The target was an ACT domain-containing protein from Alphaproteobacteria.

Target sequence, possibly a single domain of the protein: MRADPSGAAAPSQATASAPHPHRVTCFAIRACADPGLMPRVLEVFAKRSLTPERWHADRMGPERDELAIDVQVADLSQHESAFLARLLRQIWGVEAVLTSDKDFA

Starting nanobody, numbered sequentially along its chain: QVQLQESGGGLVAAGGSLRLSCAASGNVYRIFQMGWYRQAPGKERELVASIKASGTIEYADSVKGRFTISRDNAKNTVYLAMASLKPEDTAVYYCAALVLYRPAGSPGRRGIGLYWGQGTQVTVSS

This is the structural model for those sequences.
Amino acid sequence: MRADPSGAAAPSQATASAPHPHRVTCFAIRACADPGLMPRVLEVFAKRSLTPERWHADRMGPERDELAIDVQVADLSQHESAFLARLLRQIWGVEAVLTSDKDFA
Amino acid sequence: QVQLQESGGGLVAAGGSLRLSCAASGNVYRIFQMGWYRQAPGKERELVASIKASGTIEYADSVKGRFTISRDNAKNTVYLAMASLKPEDTAVYYCAALVLYRPAGSPGRRGIGLYWGQGTQVTVSS
């Protein structure tokens, strides 16, 4: 079987510095719409020198008193993700935290 | 305008029990979460237990199995039953509540705030 020398061995064609992370953890958070809630959520990451790749929140609920929050952080281990989710759940006003991962080549 | 009234602290021998209570009063529309923090002399305030509107409960590891948080929604009251007390449980215990209220003069608006009680002393002697 002939390997394509330019294609099969193209580690030289892989970007030496990929602009994107290999893995992103998404934290889906439901919480009360306390004006201080998003600062407290983001502080969890800031205290650990983590800059999220993305964060977004929408007001929701029948009295518009809830937030649906999406925070995405690159290159966390499974242990780090579980630890951060535990810290987020301890924030007063946070009702639920779900994590999921996205992999990028 | 929300006020938290604590009661039930005191002096108790090691191995004994106490029950703290905290009632929220005033312009309360909804309570998202209530619970207890404690602060021993020279230490930072730490969470003891909390209960969310959903019924979800969290305990500090140091009190699991000994303390029980509960609530009476009709009275906007949270309780902390403390059993098997140890000298290291000695602290001022503060009630906290995250409350949705209606600000005066703005009937269409909602305010959300975290409120604290004045604290009640719990002392556990050897």
């Amino acid at each position: 079987m002939r390997a394509d020398p330019s294609g099969a061995a193209a580690p030289s064609q892989a970007t030496a510095s990929a602009p994107h992370p290999h893995r992103v953890t998404c934290f889906a958070i439901r919480a009360c719409a306390d004006p201080g809630l998003m600062p407290r959520v983001l502080e969890v990451f800031a205290k650990r020198s983590l800059t999220p790749e993305r964060w977004h929140a929408d007001r929701m609920g029948p009295e518009r008193d809830e937030l649906a929050i999406d925070v995405q952080v690159a290159d966390l281990s499974q242990h780090e993700s579980a630890f951060l989710a535990r810290l987020l759940r301890q924030i007063w006003g946070v009702e639920a935290v779900l994590t999921s991962d996205k992999d990028f080549a | 305008q929300v006020q938290l009234q604590e009661s039930g602290g005191g002096l108790v021998a090691a191995g004994g029990s106490l029950r703290l209570s905290c009632a929220a009063s005033g312009n309360v529309y909804r309570i998202f979460q209530m619970g207890w923090y404690r602060q021993a002399p020279g230490k930072e305030r730490e969470l003891v237990a909390s209960i969310k509107a959903s019924g979800t409960i969290e305990y500090a590891d140091s009190v699991k199995g000994r303390f029980t948080i509960s609530r009476d929604n009709a009275k906007n009251t949270v309780y902390l039953a403390m059993a098997s007390l140890k000298p290291e449980d000695t602290a001022v215990y503060y009630c906290a509540a995250l409350v949705l209220y209606r600000p005066a003069g703005s009937p269409g608006r909602r305010g959300i705030g975290l409120y604290w009680g004045q604290g009640t002393q719990v002392t556990v002697s050897s």

All the structures and binding effects that follow were predicted by computation, and none was measured in a laboratory.

## Round 1: positions 35, 58 and 112

For p.Gly35Phe/p.Glu58Asp/p.Ile112Tyr, binding was computed to be much weaker than for the starting design, our first reference. In that design, CDR1's Gly35 grazed target Trp92, CDR2's Glu58 brushed target Arg89 and Gln90, and CDR3's Ile112 rested against target Ala33 and Asp34. The variant could not be placed reliably on the target. Two new aromatic rings may have crowded the interface, but we could not blame any one mutation.

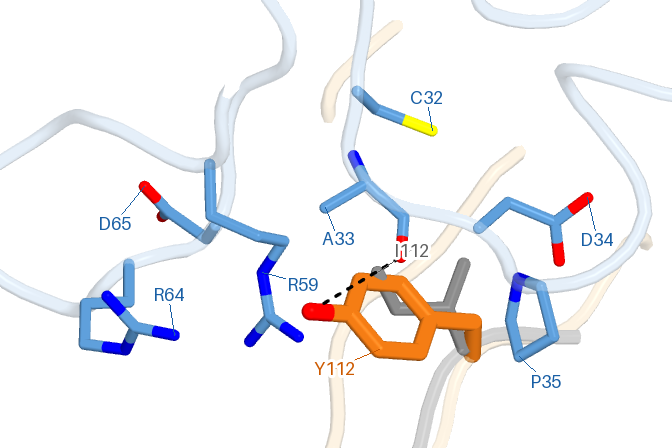
The p.Ile112Tyr mutation near target Cys32, Ala33 and Asp34, with the old side chain gray, the new one orange and target residues blue. Throughout, dashed lines are the polar contacts of just the one model drawn; the discussion ignores those that don't recur across predictions.

## Round 2: position 30

As a variant of the reference, p.Arg30Lys was predicted to bind about equally well. Arg30, in CDR1, formed a salt bridge with target Asp65, and lysine reached both Asp65 and Glu66. Either positive side chain apparently suited this acidic patch, and we kept the arginine.

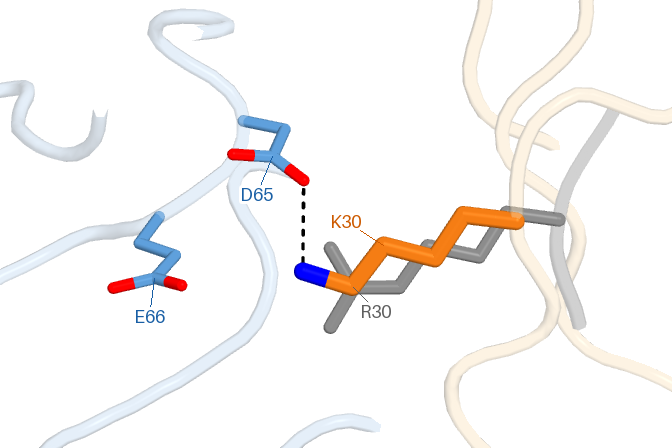
The p.Arg30Lys mutation with target Asp65 and Glu66.

## Round 3: position 29

With p.Tyr29Phe, predicted affinity was essentially unaltered. Tyr29 of CDR1 only skimmed target Glu63, whereas phenylalanine lay more fully against it. The hydroxyl seemed dispensable at this stage, but removing it brought no gain, so tyrosine stayed.

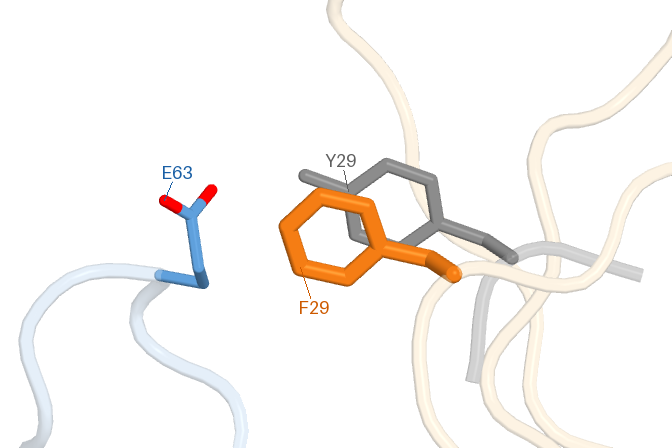
The p.Tyr29Phe mutation with target Glu63.

## Round 4: positions 54, 98 and 110

The expected effect of p.Ser54Ile/p.Leu98Gln/p.Arg110His on affinity was detrimental. CDR2's Ser54 had hydrogen-bonded to target Glu95. In CDR3, Leu98 had nestled against target Cys32 and Trp92, and Arg110 had paired with target Glu63. At one stroke the variant removed a hydroxyl, made a hydrophobic contact polar and gave up a dependable positive charge. No trustworthy binding mode emerged, so their shares remained unknown.

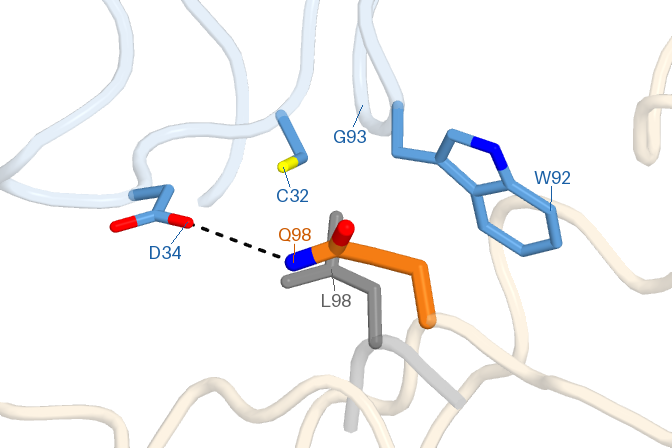
The p.Leu98Gln mutation with target Cys32, Asp34, Trp92 and Gly93.

## Round 5: position 96

The binder bearing p.Ala96Val was predicted to outperform the reference. This CDR3 position touched target Trp92 both before and after. Valine's two extra methyl groups probably filled the space beside the indole ring more snugly, burying more nonpolar surface. This became our reference.

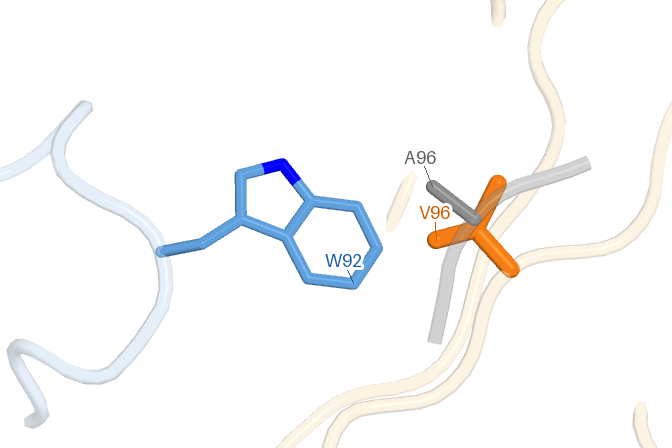
The p.Ala96Val mutation with target Trp92.

## Round 6: position 32

For p.Phe32Asp, we computed weaker binding. Phe32, in CDR1, had leaned on target Cys32 and Asp65. With aspartate there, the nanobody adopted a different pose, in which the new residue hydrogen-bonded to target Ser100. Losing the ring and bringing a negative charge toward Asp65 plausibly made the original arrangement unfavorable.

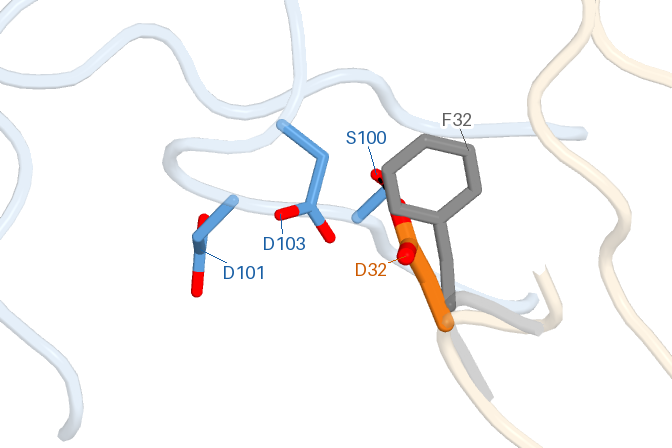
The p.Phe32Asp mutation with target Ser100, Asp101 and Asp103, the old binder laid onto the new pose.

## Round 7: positions 29, 32 and 33

Set against the reference, p.Tyr29Ser/p.Phe32Met/p.Gln33Met was a far weaker binder in the predictions. By now Tyr29 hydrogen-bonded to target Glu63, while Phe32 still covered target Cys32 and Asp65. Gln33 lay against target Trp92 and hydrogen-bonded to the backbone of target Gly93, a bond that methionine's side chain is ill suited to make. With both rings and the amide gone from CDR1, the complex could not be modelled with confidence.

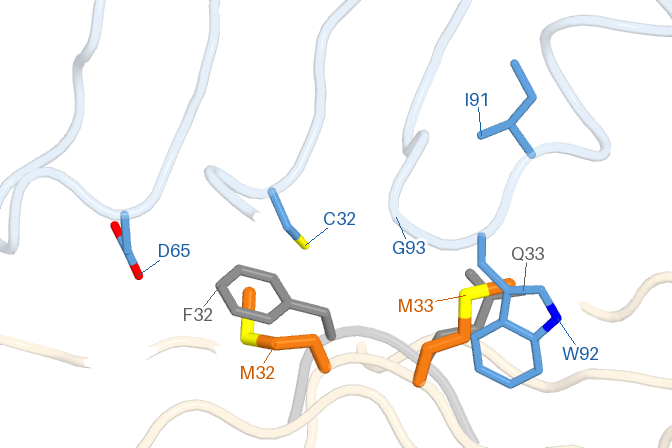
The p.Phe32Met/p.Gln33Met mutations with target Cys32, Asp65, Trp92 and Gly93.

## Round 8: positions 32, 33 and 112

With p.Phe32Asp/p.Gln33Met/p.Ile112Trp, predicted affinity was compromised. The pose changed, as it had with Asp32 alone. That aspartate now formed a salt bridge with the target's Arg30, and Met33 just reached the target's Leu98. Trp112 left isoleucine's place at target Cys32, Ala33 and Asp34 for a patch including Met60, Glu66 and Glu95. These fresh contacts apparently did not make up for the ones abandoned.

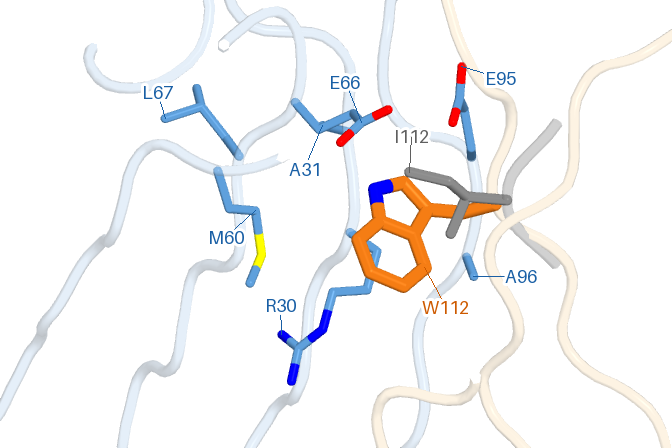
The p.Ile112Trp mutation with target Arg30, Met60, Glu66 and Glu95, the old binder laid onto the new pose.

## Round 9: positions 53, 58 and 110

The expected effect of p.Ala53Arg/p.Glu58Gln/p.Arg110Leu on affinity was beneficial. CDR2's Ala53 had hardly reached target Glu95. Arginine formed a salt bridge with target Glu66 and made a backbone hydrogen bond to Glu95, while the binder's Arg30 lost a bridge it had by then formed with Glu66. Gln58 stayed at the fringe, near target Arg89 and Gln90, and Leu110 replaced the salt bridge to target Glu63 with simple packing.

Arg53 offered a tempting explanation, since it put a positive charge among acidic residues, but it was never tested alone. We carried all three mutations forward.

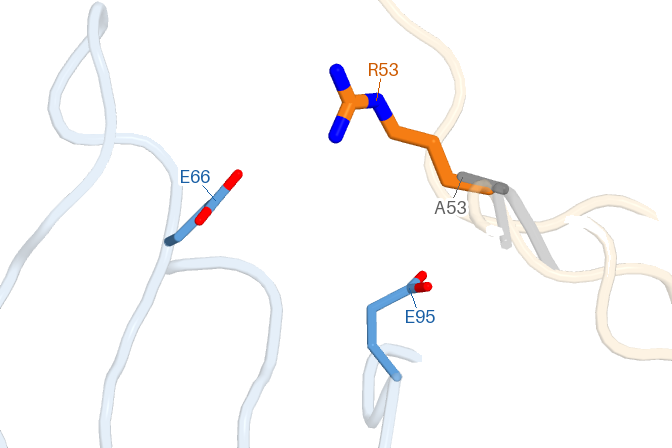
The p.Ala53Arg mutation with target Glu66 and Glu95.

## Round 10: positions 35, 97 and 98

The binder bearing p.Gly35Tyr/p.Ala97Phe/p.Leu98Tyr was predicted to fall far below the reference. Gly35 and CDR3's Ala97 had been marginal neighbors of target Trp92, while Leu98 sat directly against it. No credible pose remained. Three added rings were probably more than the space could hold, a reminder that a light contact need not mean spare room.

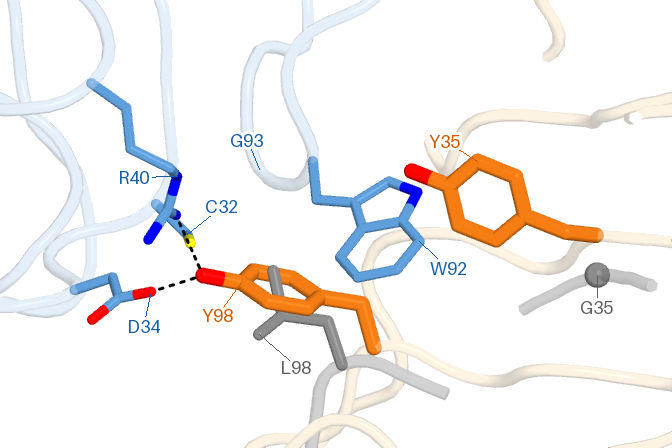
The p.Gly35Tyr/p.Leu98Tyr mutations with target Cys32, Asp34, Trp92 and Gly93.

## Round 11: position 98

For p.Leu98Trp, computed binding was much weaker. Leucine had fitted against target Cys32 and Trp92, and this single mutation was enough to leave the binder without a reliable placement. Both side chains are hydrophobic, so the likely trouble was the size and shape of the rigid indole.

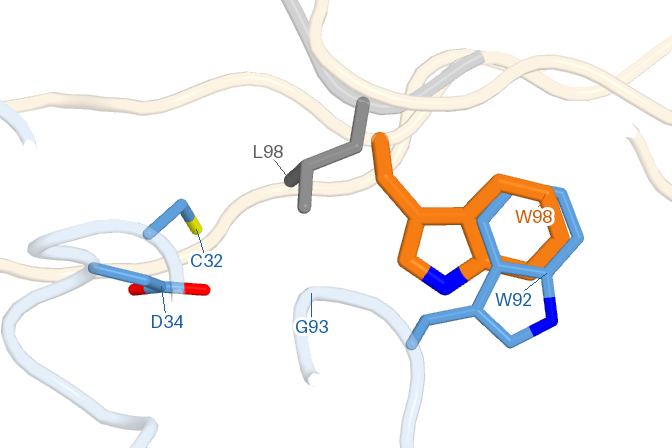
The p.Leu98Trp mutation with target Cys32 and Trp92, the variant laid onto the earlier design's pose.

## Round 12: position 50

As a variant of the reference, p.Ser50Met was predicted to be a weaker binder. Serine and methionine at this CDR2 position both contacted target Trp92, so the contacts alone did not explain the loss. Perhaps the longer chain fitted awkwardly in a space that suited serine.

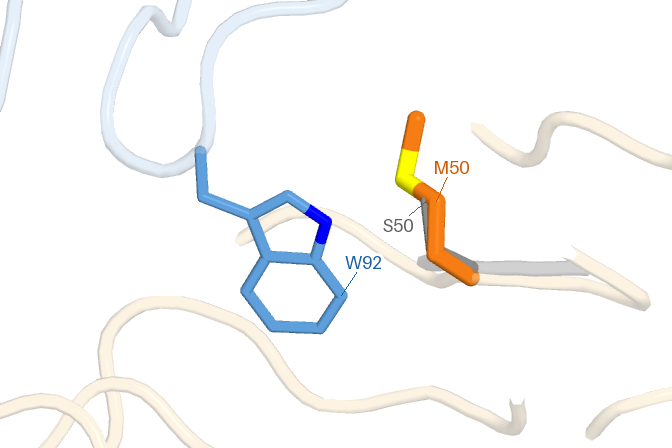
The p.Ser50Met mutation with target Trp92.

## Round 13: positions 52, 54 and 98

With p.Lys52Leu/p.Ser54Asp/p.Leu98Phe, predicted affinity was severely compromised. CDR2's Lys52 had hydrogen-bonded to the backbone of target Arg89 and Val94 and lain alongside target Glu95, which Ser54 also hydrogen-bonded. Leucine lacked lysine's donor group, aspartate risked repelling Glu95, and phenylalanine put another ring at position 98. Any of these could have contributed, and there was no dependable pose to inspect.

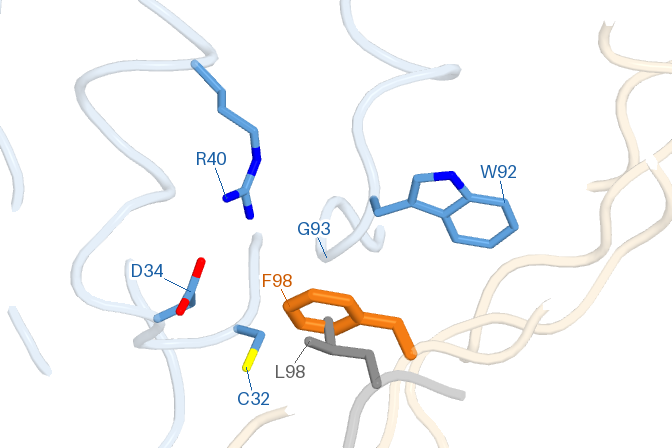
The p.Leu98Phe mutation with target Cys32, Asp34, Trp92 and Gly93.

## Round 14: position 111

The expected effect of p.Gly111Lys on affinity was favorable. Neither residue at this CDR3 position made lasting contact with the target, although the binder's Leu100 now settled against target Glu63. The benefit was presumably indirect: replacing a flexible glycine may have steadied the loop, or the charge may have complemented the acidic surface from a distance. We adopted this as the reference.

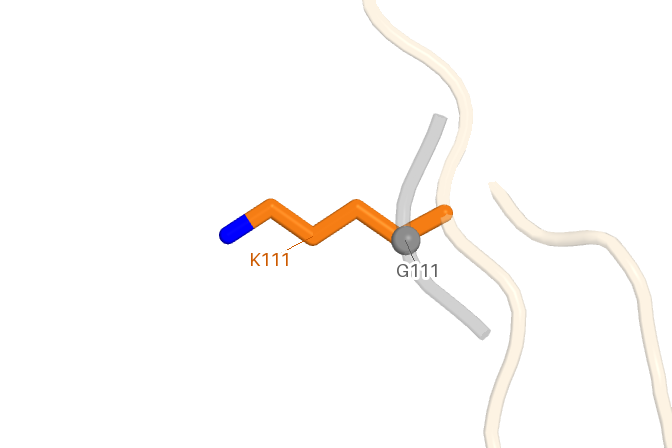
The p.Gly111Lys mutation, with no target residue close enough to be drawn.

## Round 15: positions 33, 34 and 98

The binder bearing p.Gln33Met/p.Met34Ile/p.Leu98Gly was predicted to underperform the reference by a wide margin, and its position on the target was uncertain. CDR1's Met34 had made only glancing contact with target Trp92. The other mutations removed Gln33's amide, which bonded to target Gly93, and the whole Leu98 side chain. Together they may have left Trp92 poorly enclosed.

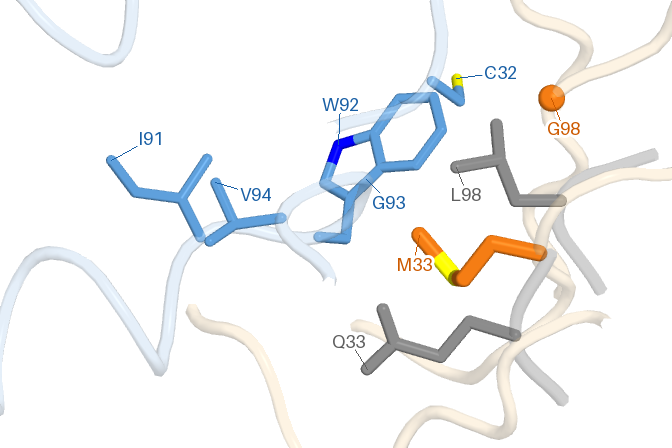
The p.Gln33Met/p.Leu98Gly mutations with target Cys32, Trp92 and Gly93.

## Round 16: positions 30, 32 and 97

For p.Arg30Lys/p.Phe32Leu/p.Ala97Glu, we computed far weaker binding. The salt bridge from position 30 moved from target Asp65 to Glu63. Leu32 kept its contact with target Cys32 but not with Asp65, and Glu97 still only grazed target Trp92. Elsewhere, the binder's Arg53 gained a bridge to Asp65, and its Leu100 lost touch with Glu63.

Because Lys30 alone had been neutral in an earlier reference, suspicion fell on the missing ring or on the new charge at position 97, which might have been partly buried.

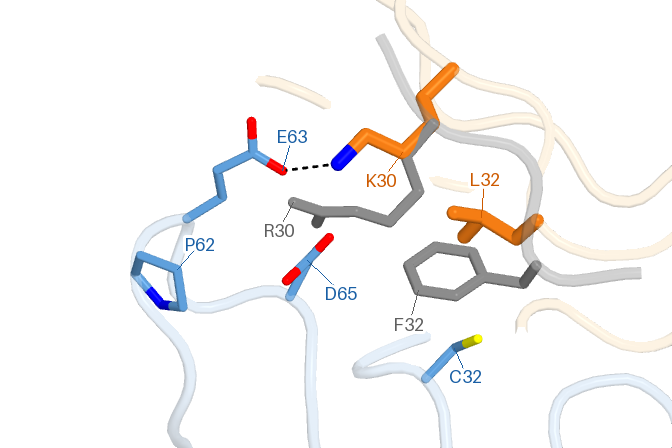
The p.Arg30Lys/p.Phe32Leu mutations with target Cys32, Glu63 and Asp65.

## Round 17: positions 33, 54 and 112

Compared with the reference, p.Gln33Glu/p.Ser54Glu/p.Ile112Ala was modelled as a much poorer binder. Glu33 retained the contacts with target Trp92 and Gly93. Glu54, however, lost serine's hydrogen bonds and brought a like charge close to target Glu95, while Ala112 touched target Asp34 but no longer Cys32 or Ala33.

Other contacts shifted too. The binder's Arg53 gained a salt bridge to Glu95, and its framework residue Tyr37 lost a hydrogen bond to Trp92. Repulsion and thinner packing were plausible causes, though we could not separate them.

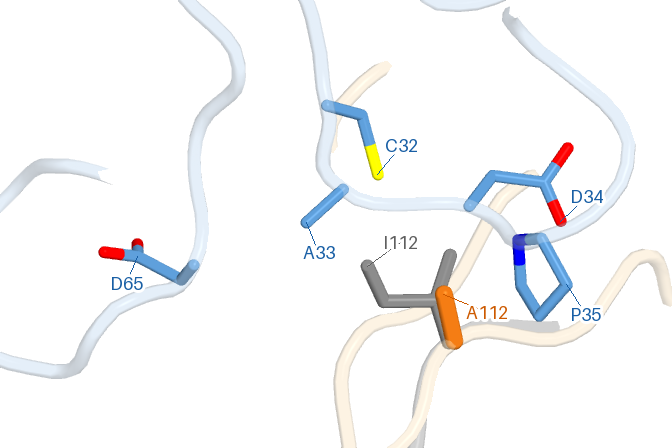
The p.Ile112Ala mutation with target Cys32, Ala33 and Asp34.

## Round 18: position 98

With p.Leu98Trp, now in the reference carrying Lys111, predicted affinity was sharply reduced. As before, exchanging the leucine beside target Cys32 and Trp92 left no convincing pose. The change elsewhere in CDR3 had apparently made no room for an indole.

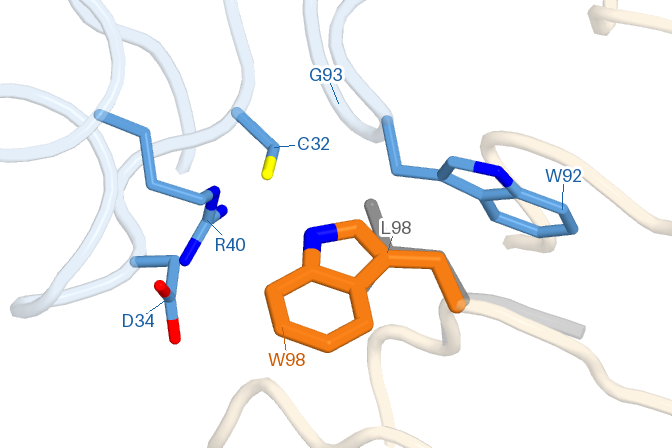
The p.Leu98Trp mutation with target Cys32, Asp34, Trp92 and Gly93.

## What the target wanted

The best design was the reference from round 14, carrying p.Ala53Arg/p.Glu58Gln/p.Ala96Val/p.Arg110Leu/p.Gly111Lys. It was predicted to bind far better than the starting nanobody, with a confidently modelled interface.

Final sequence: QVQLQESGGGLVAAGGSLRLSCAASGNVYRIFQMGWYRQAPGKERELVASIKRSGTIQYADSVKGRFTISRDNAKNTVYLAMASLKPEDTAVYYCVALVLYRPAGSPGRLKIGLYWGQGTQVTVSS

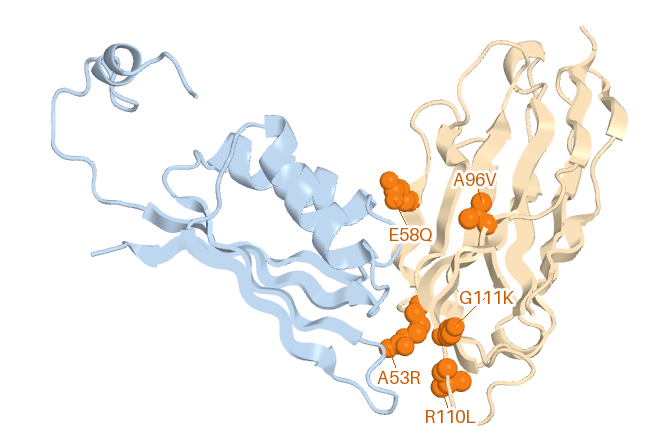
The whole final complex, with the target pale blue, the binder pale orange and the side chains that differ from the start as orange spheres.

Above all, the predictions favored a close fit around target Trp92, supplied by the binder's Gln33, Tyr37, Ser50, Val96, Leu98 and Leu114. Size seemed to matter at each position tested alone: valine was preferred to alanine at 96, serine to methionine at 50, and leucine to tryptophan at 98. Beside this cluster, the binder's Phe32 and Ile112 covered target Cys32 with an aromatic ring and a branched chain.

Around that core, the favored designs offered hydrogen bonds, from Gln33 and Lys52 to the target's backbone, from Tyr37 to Trp92 and from Ser54 to Glu95. They met target Asp65 and Glu66 with positive charges at binder positions 30 and 53. Target Glu63 was served without a salt bridge, by Tyr29, Leu100 and Leu110, and lysine was preferred to glycine at 111 despite making no steady contact.

The predictions argued against an acid at binder position 32 and against replacing Leu98, since every variant that did so fared worse. On the weaker evidence of combined mutations, they also discouraged acids at 54, facing target Glu95, and bulky rings at 35 or 97, next to target Trp92.